Biochemist: The target is a DUF427 domain-containing protein from Rhodospirillaceae: MSLPNPAPGFLKHSDRSMNYSHSDKTIKVLFNEAILATTKGCIILIEENYSPVIYIPADDIRFEFMEKTQCSTYCPFKGTASYWNIKSDQNFEENAAWSYLDPFDEALIIRGYLAFYPNKVSAINIY

The starting binder is a nanobody: QVQLQESGGGLVQPGGSLRLSCAASGFTFDEYDMSWVRQAPGEGREWVSTIMYYTGFEYYADSVEGRFTIARDNVKNTLYLLMDSLKSDDTAVYYCARLRRASPDGGKSYWGQGTQVTVSS

The predicted pose of the binder on its target:
Amino acid sequence: MSLPNPAPGFLKHSDRSMNYSHSDKTIKVLFNEAILATTKGCIILIEENYSPVIYIPADDIRFEFMEKTQCSTYCPFKGTASYWNIKSDQNFEENAAWSYLDPFDEALIIRGYLAFYPNKVSAINIY
Amino acid sequence: QVQLQESGGGLVQPGGSLRLSCAASGFTFDEYDMSWVRQAPGEGREWVSTIMYYTGFEYYADSVEGRFTIARDNVKNTLYLLMDSLKSDDTAVYYCARLRRASPDGGKSYWGQGTQVTVSS
């Protein structure tokens, strides 16, 4: 049994809209010749006045191409984000993905999922 | 300089339809997600719909899904919102927006001036 860990951001913004939806679409993430992820288990985050973000389950990511970094940032609604580089043969992208490994209660549904910056991968395709 | 100019709003009866347009300039339109956000009098902004540039996938708020359709024309740099089965609750100013991503380095959001949609019973 874990202790409550509510997001402090809702104290100031109690009506902040954050919608997490499961998707059964197939998502592939490509980095040059490598397939970094293939999944039907994505969660789509739609939050107030932001563009949607695609979160990919860790089990569907090929971590042999991923290198965790020391970079972190803070979100008062989700928690502290950790970052990964992408490294494949001669190609490298710094801090190309992020994840909330220990999110606040309201964001537990994406715990450990990775999201990619679209401009730091070759493609994110929906099938 | 990013510019977004909405048009196509107006007065419509319940059950009616409207098509909103947003002319975009000052950026490479087909490299950005584009969104509609609305604001009823005395209320906060409510996200309506987004079309993602890199997947082409369309997302809708529950309140409009099945009634509204977002579309983009990357040749004309124009975003559309096709609104069907309009209800009085849809009365609002509708903004075209290039919203920041909910990511650590999501950038900044850009907004149009808005176009008024009034659904009168």

Where do they meet?

Structural biologist: The site includes the target's hydrophobic strand residues I44, I46, I54, I124 and I126, its N49 to P52 loop, and an aromatic patch of Y83, W98 and Y117. Numbering runs sequentially along each chain, without an antibody scheme. All structures and binding outcomes here are computed predictions rather than measurements. Each trial is compared with the best design so far, the reference.

Biochemist: The first trial is L to Y at position 99 in CDR3. The leucine touches target N49 and Y50, and its backbone hydrogen-bonds to S51.

Structural biologist: This is predicted to impair binding severely. No reliable binding arrangement emerges; perhaps the ring cannot fit where leucine does.

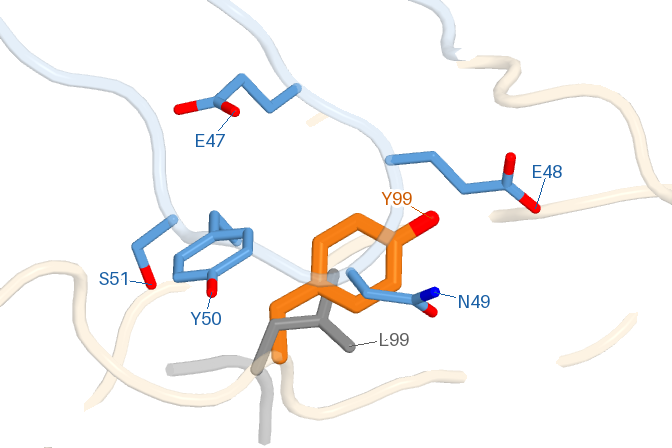
L to Y at position 99, with the old side chain gray, the new one orange and target E47 to S51 blue. Here and below, any dashes link polar atoms that lie close in one sampled model; the text follows the consensus of the predictions, so the two can differ.

Biochemist: What about Y to S at position 54 in CDR2, where tyrosine lies against target P118 and I124?

Structural biologist: The substitution is predicted to be harmful. Serine only grazes target I124, and neighboring contacts loosen, suggesting that this hydrophobic patch needs the ring's coverage.

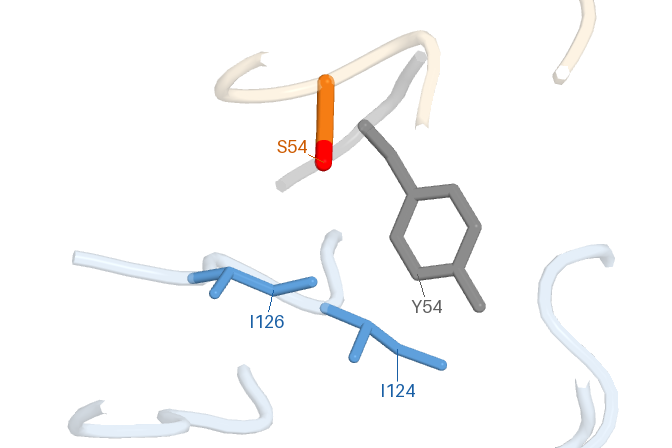
Y to S at position 54 near target I124 and I126, with the old binder laid onto the new pose.

Biochemist: And R to L at position 101? This CDR3 arginine contacts target V53 and P118.

Structural biologist: That is predicted to impair binding. Leucine keeps target V53 and trades P118 for W98 and Y117. Binder Y53 and Y54 gain contacts while D33, M52 and T55 lose some, so the rearrangement may cost more than it returns.

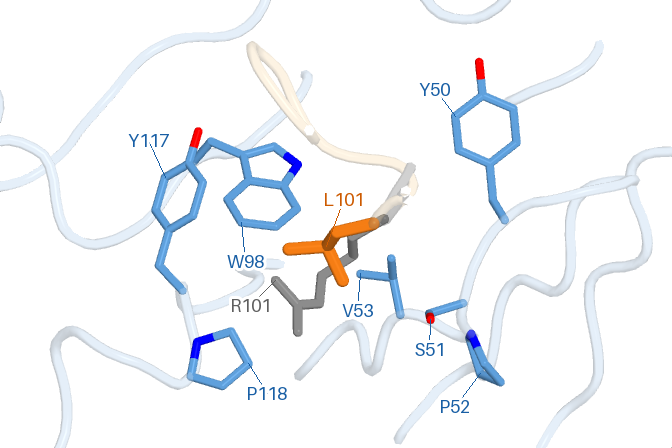
R to L at position 101, with target V53, W98, Y117 and P118.

Biochemist: Take R to K at position 100 with S to P at position 103. On the target, arginine touches Y50 and shares a backbone hydrogen bond with S51; serine touches W98 and Y117.

Structural biologist: The pair is predicted to be harmless but no better, so the reference stays. Lysine preserves arginine's contacts and adds target N49, while proline meets target Y50 and bonds through its backbone to Y117. Packing lost at binder M52, Y59 and R101 may offset these gains.

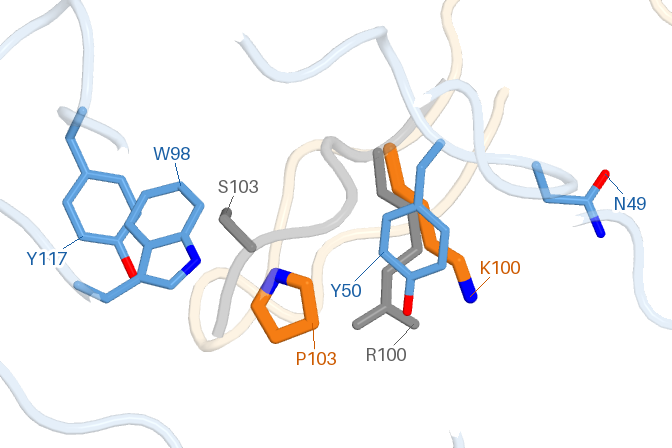
R to K at position 100 and S to P at position 103, with target N49, Y50, W98 and Y117.

Biochemist: How does Y to V at position 59 fare? This framework tyrosine covers target I44, I46 and P52.

Structural biologist: Predicted binding is essentially unchanged, and the reference keeps tyrosine. Valine reaches only target I44, suggesting that the ring's other contacts contribute little.

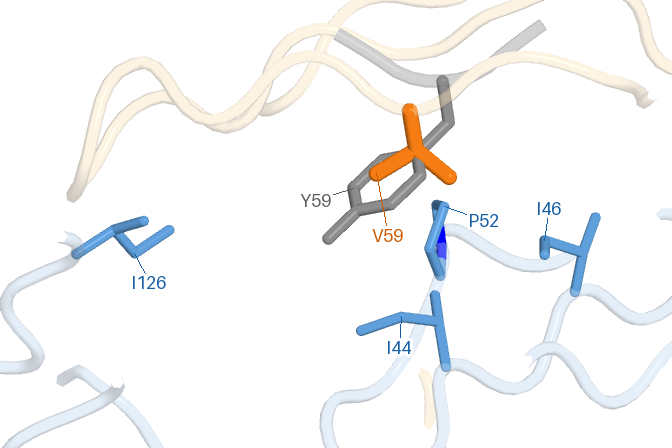
Y to V at position 59, with target I44, I46 and P52.

Biochemist: Consider Y to W at position 54 with F to W at position 57. The tyrosine meets target P118 and I124, the phenylalanine K25 and I126.

Structural biologist: Together they are predicted to be harmful. Both tryptophans keep those partners, and W57 adds target I44 and I54, but binder R101 loses its packing. Extra bulk in CDR2 may disturb how CDR3 sits.

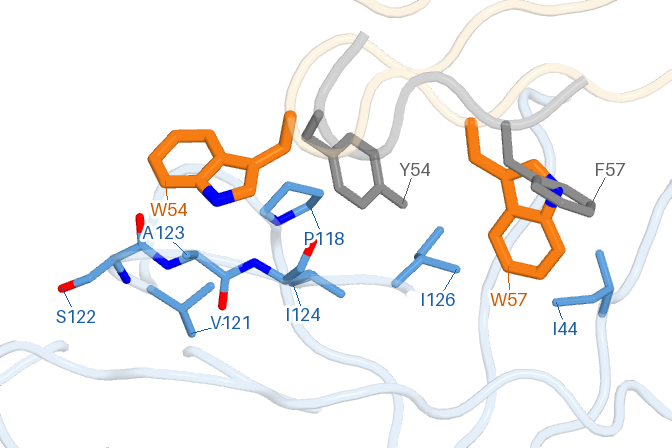
Y to W at position 54 and F to W at position 57, with target I44, P118, I124 and I126.

Biochemist: What of R to I at position 100 with D to P at position 105? The arginine engages target Y50 and S51, while aspartate just brushes Y117.

Structural biologist: A large loss of binding is predicted, with no dependable pose. Branched isoleucine or rigid proline could distort CDR3, but their effects cannot be separated.

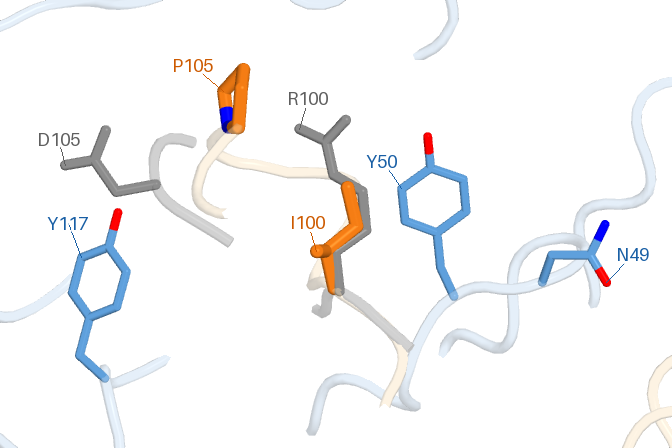
R to I at position 100 and D to P at position 105, with target N49, Y50 and Y117.

Biochemist: Next is L to N at position 99 with S to F at position 103. Leucine sits along target N49 to S51, serine against W98 and Y117.

Structural biologist: These are predicted to be very harmful, leaving no trustworthy complex to inspect. Asparagine may sacrifice hydrophobic packing, or phenylalanine may crowd the aromatic patch.

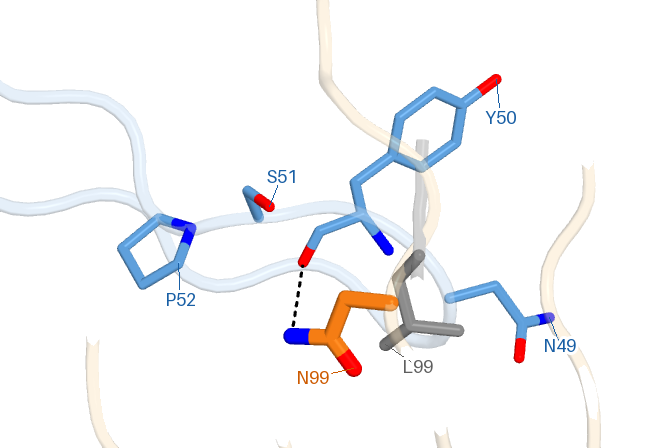
L to N at position 99, with target N49 to P52.

Biochemist: And F to A at position 57, where the ring rests on target K25 and I126?

Structural biologist: It is predicted to improve binding, and A57 enters the reference. Alanine hardly reaches target I126, so contacts do not explain the gain. Possibly a smaller residue lets CDR2 settle more comfortably.

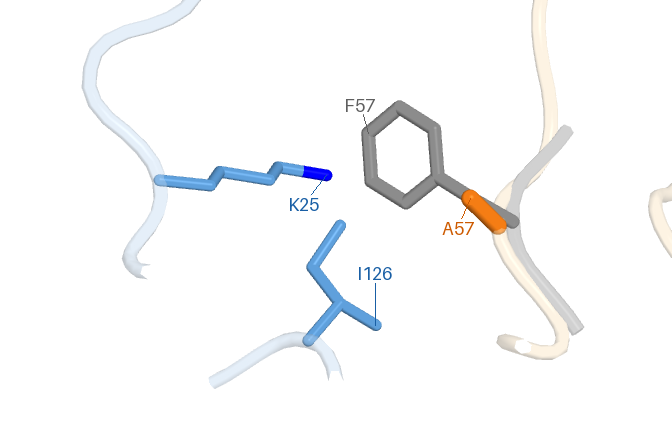
F to A at position 57, with target K25 and I126.

Biochemist: What follows from L to A at position 99 with R to L at position 100? Between them, the old residues hold target N49, Y50 and S51.

Structural biologist: The combination is predicted to impair binding greatly, and the binder finds no convincing placement. Trimming one side chain and removing its neighbor's charge may undo the grip on that loop.

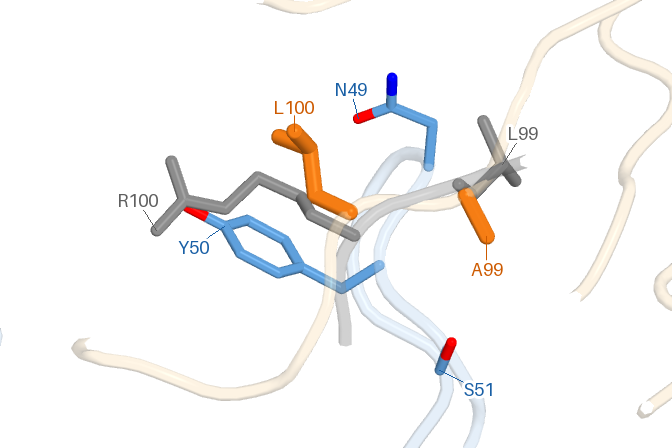
L to A at position 99 and R to L at position 100, with target N49, Y50 and S51.

Biochemist: How about S to G at position 109, a CDR3 serine that only skims target N49?

Structural biologist: That is predicted to be harmful. Glycine makes no consistent contact, and binder R101 loses target V53 and P118. The serine may help hold CDR3 in shape.

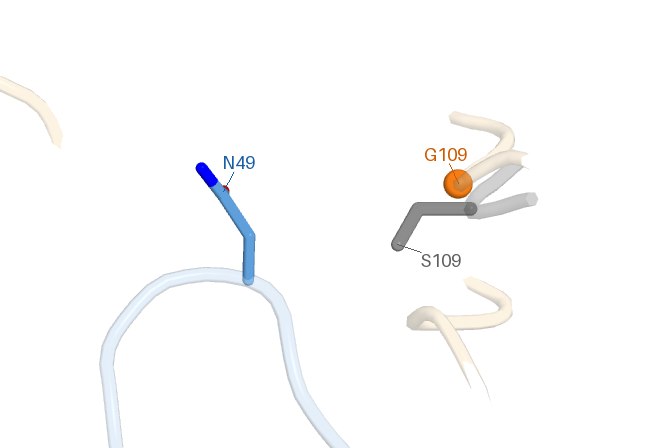
S to G at position 109, beside target N49.

Biochemist: Then R to W at position 100, replacing the arginine that lies on target Y50 and pairs with the S51 backbone?

Structural biologist: Predicted binding falls sharply, without a reliable pose. Since lysine is tolerated in a paired substitution, this position probably suits a flexible, positive side chain better than a bulky ring.

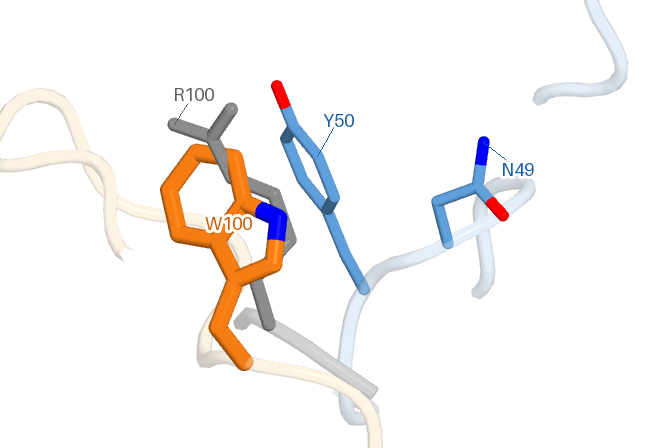
R to W at position 100, with target N49 and Y50.

Biochemist: Take A to V at position 57 with P to L at position 104. Alanine grazes target I126; proline nestles against T73, Y83 and W98.

Structural biologist: This trial is predicted to be strongly harmful. On the target, valine packs against I126, while leucine gains C71, N95 and a backbone bond to Y117 but loses W98. Losing proline's rigidity and aromatic packing may matter, though valine could share the blame.

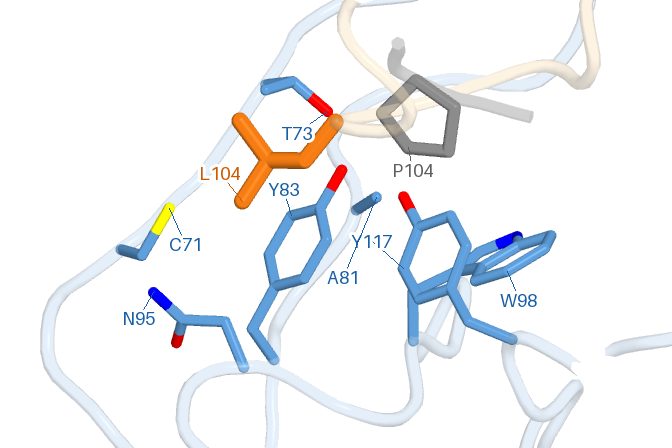
P to L at position 104, with target C71, T73, Y83, N95, W98 and Y117.

Biochemist: What about A to G at position 102, where alanine touches target E47 and Y50?

Structural biologist: The substitution is predicted to be helpful, so G102 joins A57 in the reference. Glycine makes only glancing contacts, but binder L99 and R100 gain hydrogen bonds to target S51 and Y50, respectively. Removing the methyl may let CDR3 fit closer, despite contacts lost at binder D33 and R101.

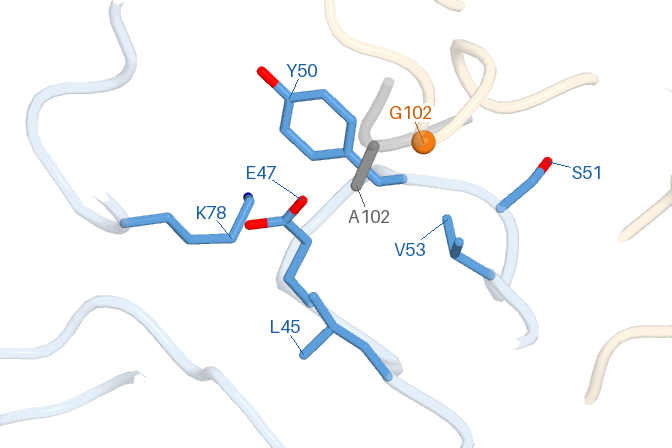
A to G at position 102, with target E47, Y50, S51 and V53.

Biochemist: Consider T to S at position 55 with S to G at position 103. Threonine contacts target I124 and I126, serine W98 and Y117.

Structural biologist: They are predicted to impair binding. Binder S55 loses target I124, and G103 only brushes the aromatics, although binder P104 gains contacts. Threonine's missing methyl is a plausible cause, but it is not isolated.

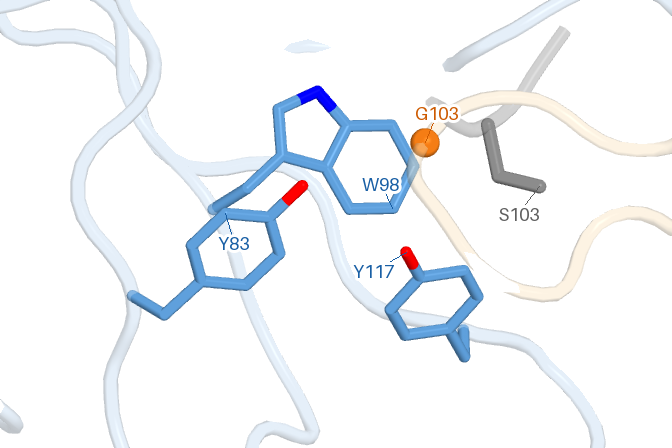
S to G at position 103, with target Y83, W98 and Y117.

Biochemist: And A to Y at position 57 with S to G at position 103? Alanine scarcely meets target I126, while serine lies against W98 and Y117.

Structural biologist: That pairing is predicted to be very harmful. Tyrosine reaches target K25 and I126, glycine makes faint contacts, and binder Y59 loses target I46. The result would fit a cost for bulk at position 57, though glycine may contribute.

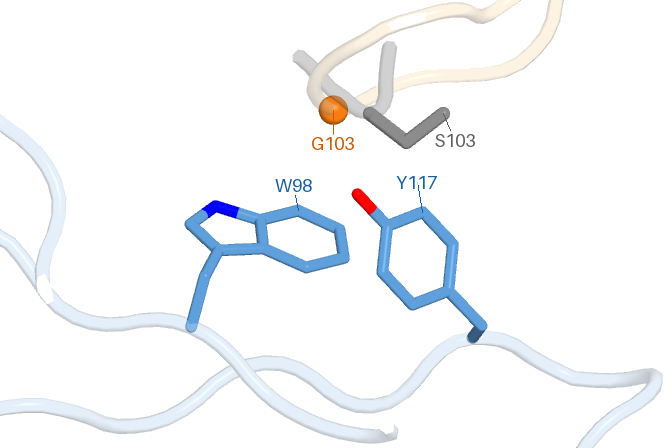
S to G at position 103, beside target W98 and Y117.

Biochemist: Next is M to L at position 52 with G to A at position 102. The CDR2 methionine covers target P52 and I54; glycine skims Y50, S51, V53 and W98.

Structural biologist: These are predicted to be harmless, with no gain, and the reference stands. Leucine keeps methionine's partners, and alanine regains target E47 and Y50. Because this reverses a favorable substitution without apparent cost, leucine may be compensating.

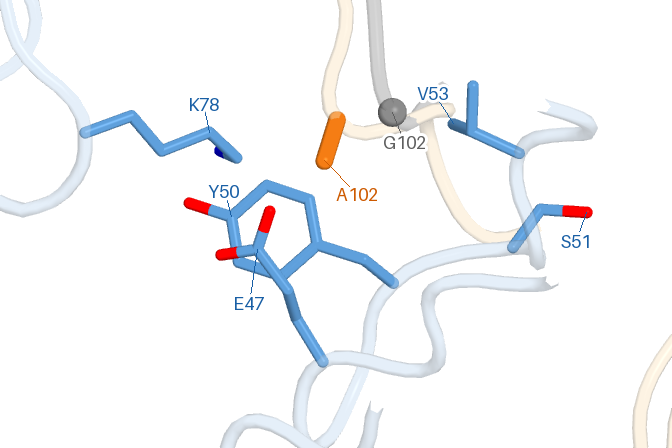
G to A at position 102, with target E47, Y50, S51 and V53.

Biochemist: What about M to L at position 52 with S to G at position 103? Methionine touches target P52 and I54, serine W98 and Y117.

Structural biologist: The pair is predicted to improve binding, and both enter the reference. Leucine keeps the same partners, and G103 lightly touches target V53 and W98. Binder D33 and G102 gain hydrogen bonds to target S51, while binder L99 and S109 lose theirs to that loop. Adjacent glycines may let CDR3 reseat, but G103 also appears in unfavorable pairs, so it cannot be credited alone.

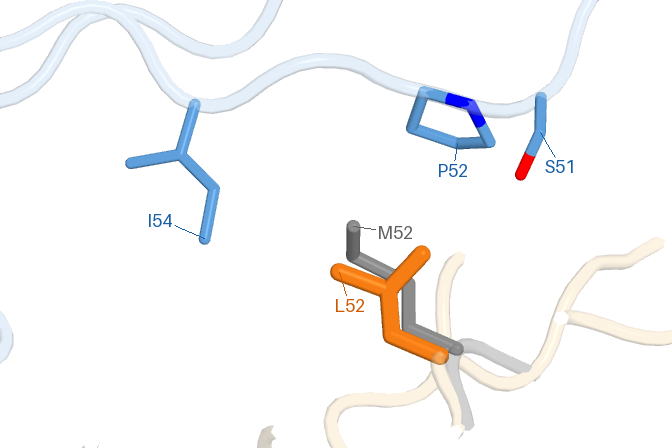
M to L at position 52, with target S51, P52 and I54.

Biochemist: Which design is best overall?

Structural biologist: The one carrying L52, A57, G102 and G103. It has a confidently modelled interface and is predicted to bind far better than the start: QVQLQESGGGLVQPGGSLRLSCAASGFTFDEYDMSWVRQAPGEGREWVSTILYYTGAEYYADSVEGRFTIARDNVKNTLYLLMDSLKSDDTAVYYCARLRRGGPDGGKSYWGQGTQVTVSS

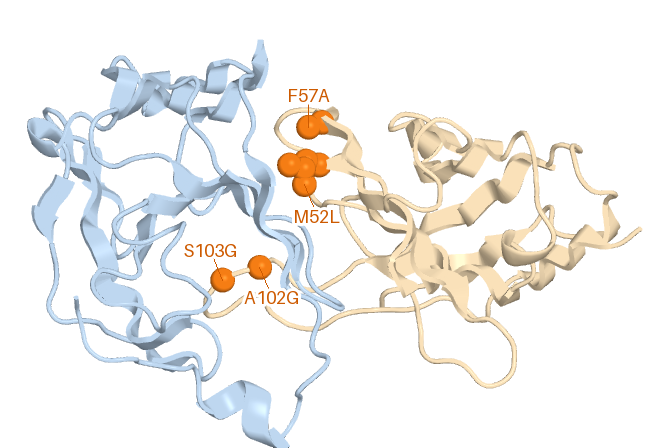
The whole final complex, with the target pale blue, the binder pale orange and side chains that differ from the start as orange spheres.

Biochemist: So what does this target want from a binder?

Structural biologist: The predictions favor a CDR3 that follows the target's N49 to S51 loop and hydrogen-bonds to its backbone. On the binder, that means leucine at 99, a long positive side chain at 100, arginine at 101 and glycine at 102, with glycine at 103 favored only alongside L52. Binder P104 suits the aromatic patch, and S109 is worth keeping.

Against the hydrophobic strands, they favor binder L52, Y54 and T55, with a small alanine at 57, while position 59 tolerates valine. They argue against shrinking binder Y54 to serine, adding bulk at 57, putting large rings at 99 or 100, and replacing either arginine at 100 or 101 with a hydrophobic residue.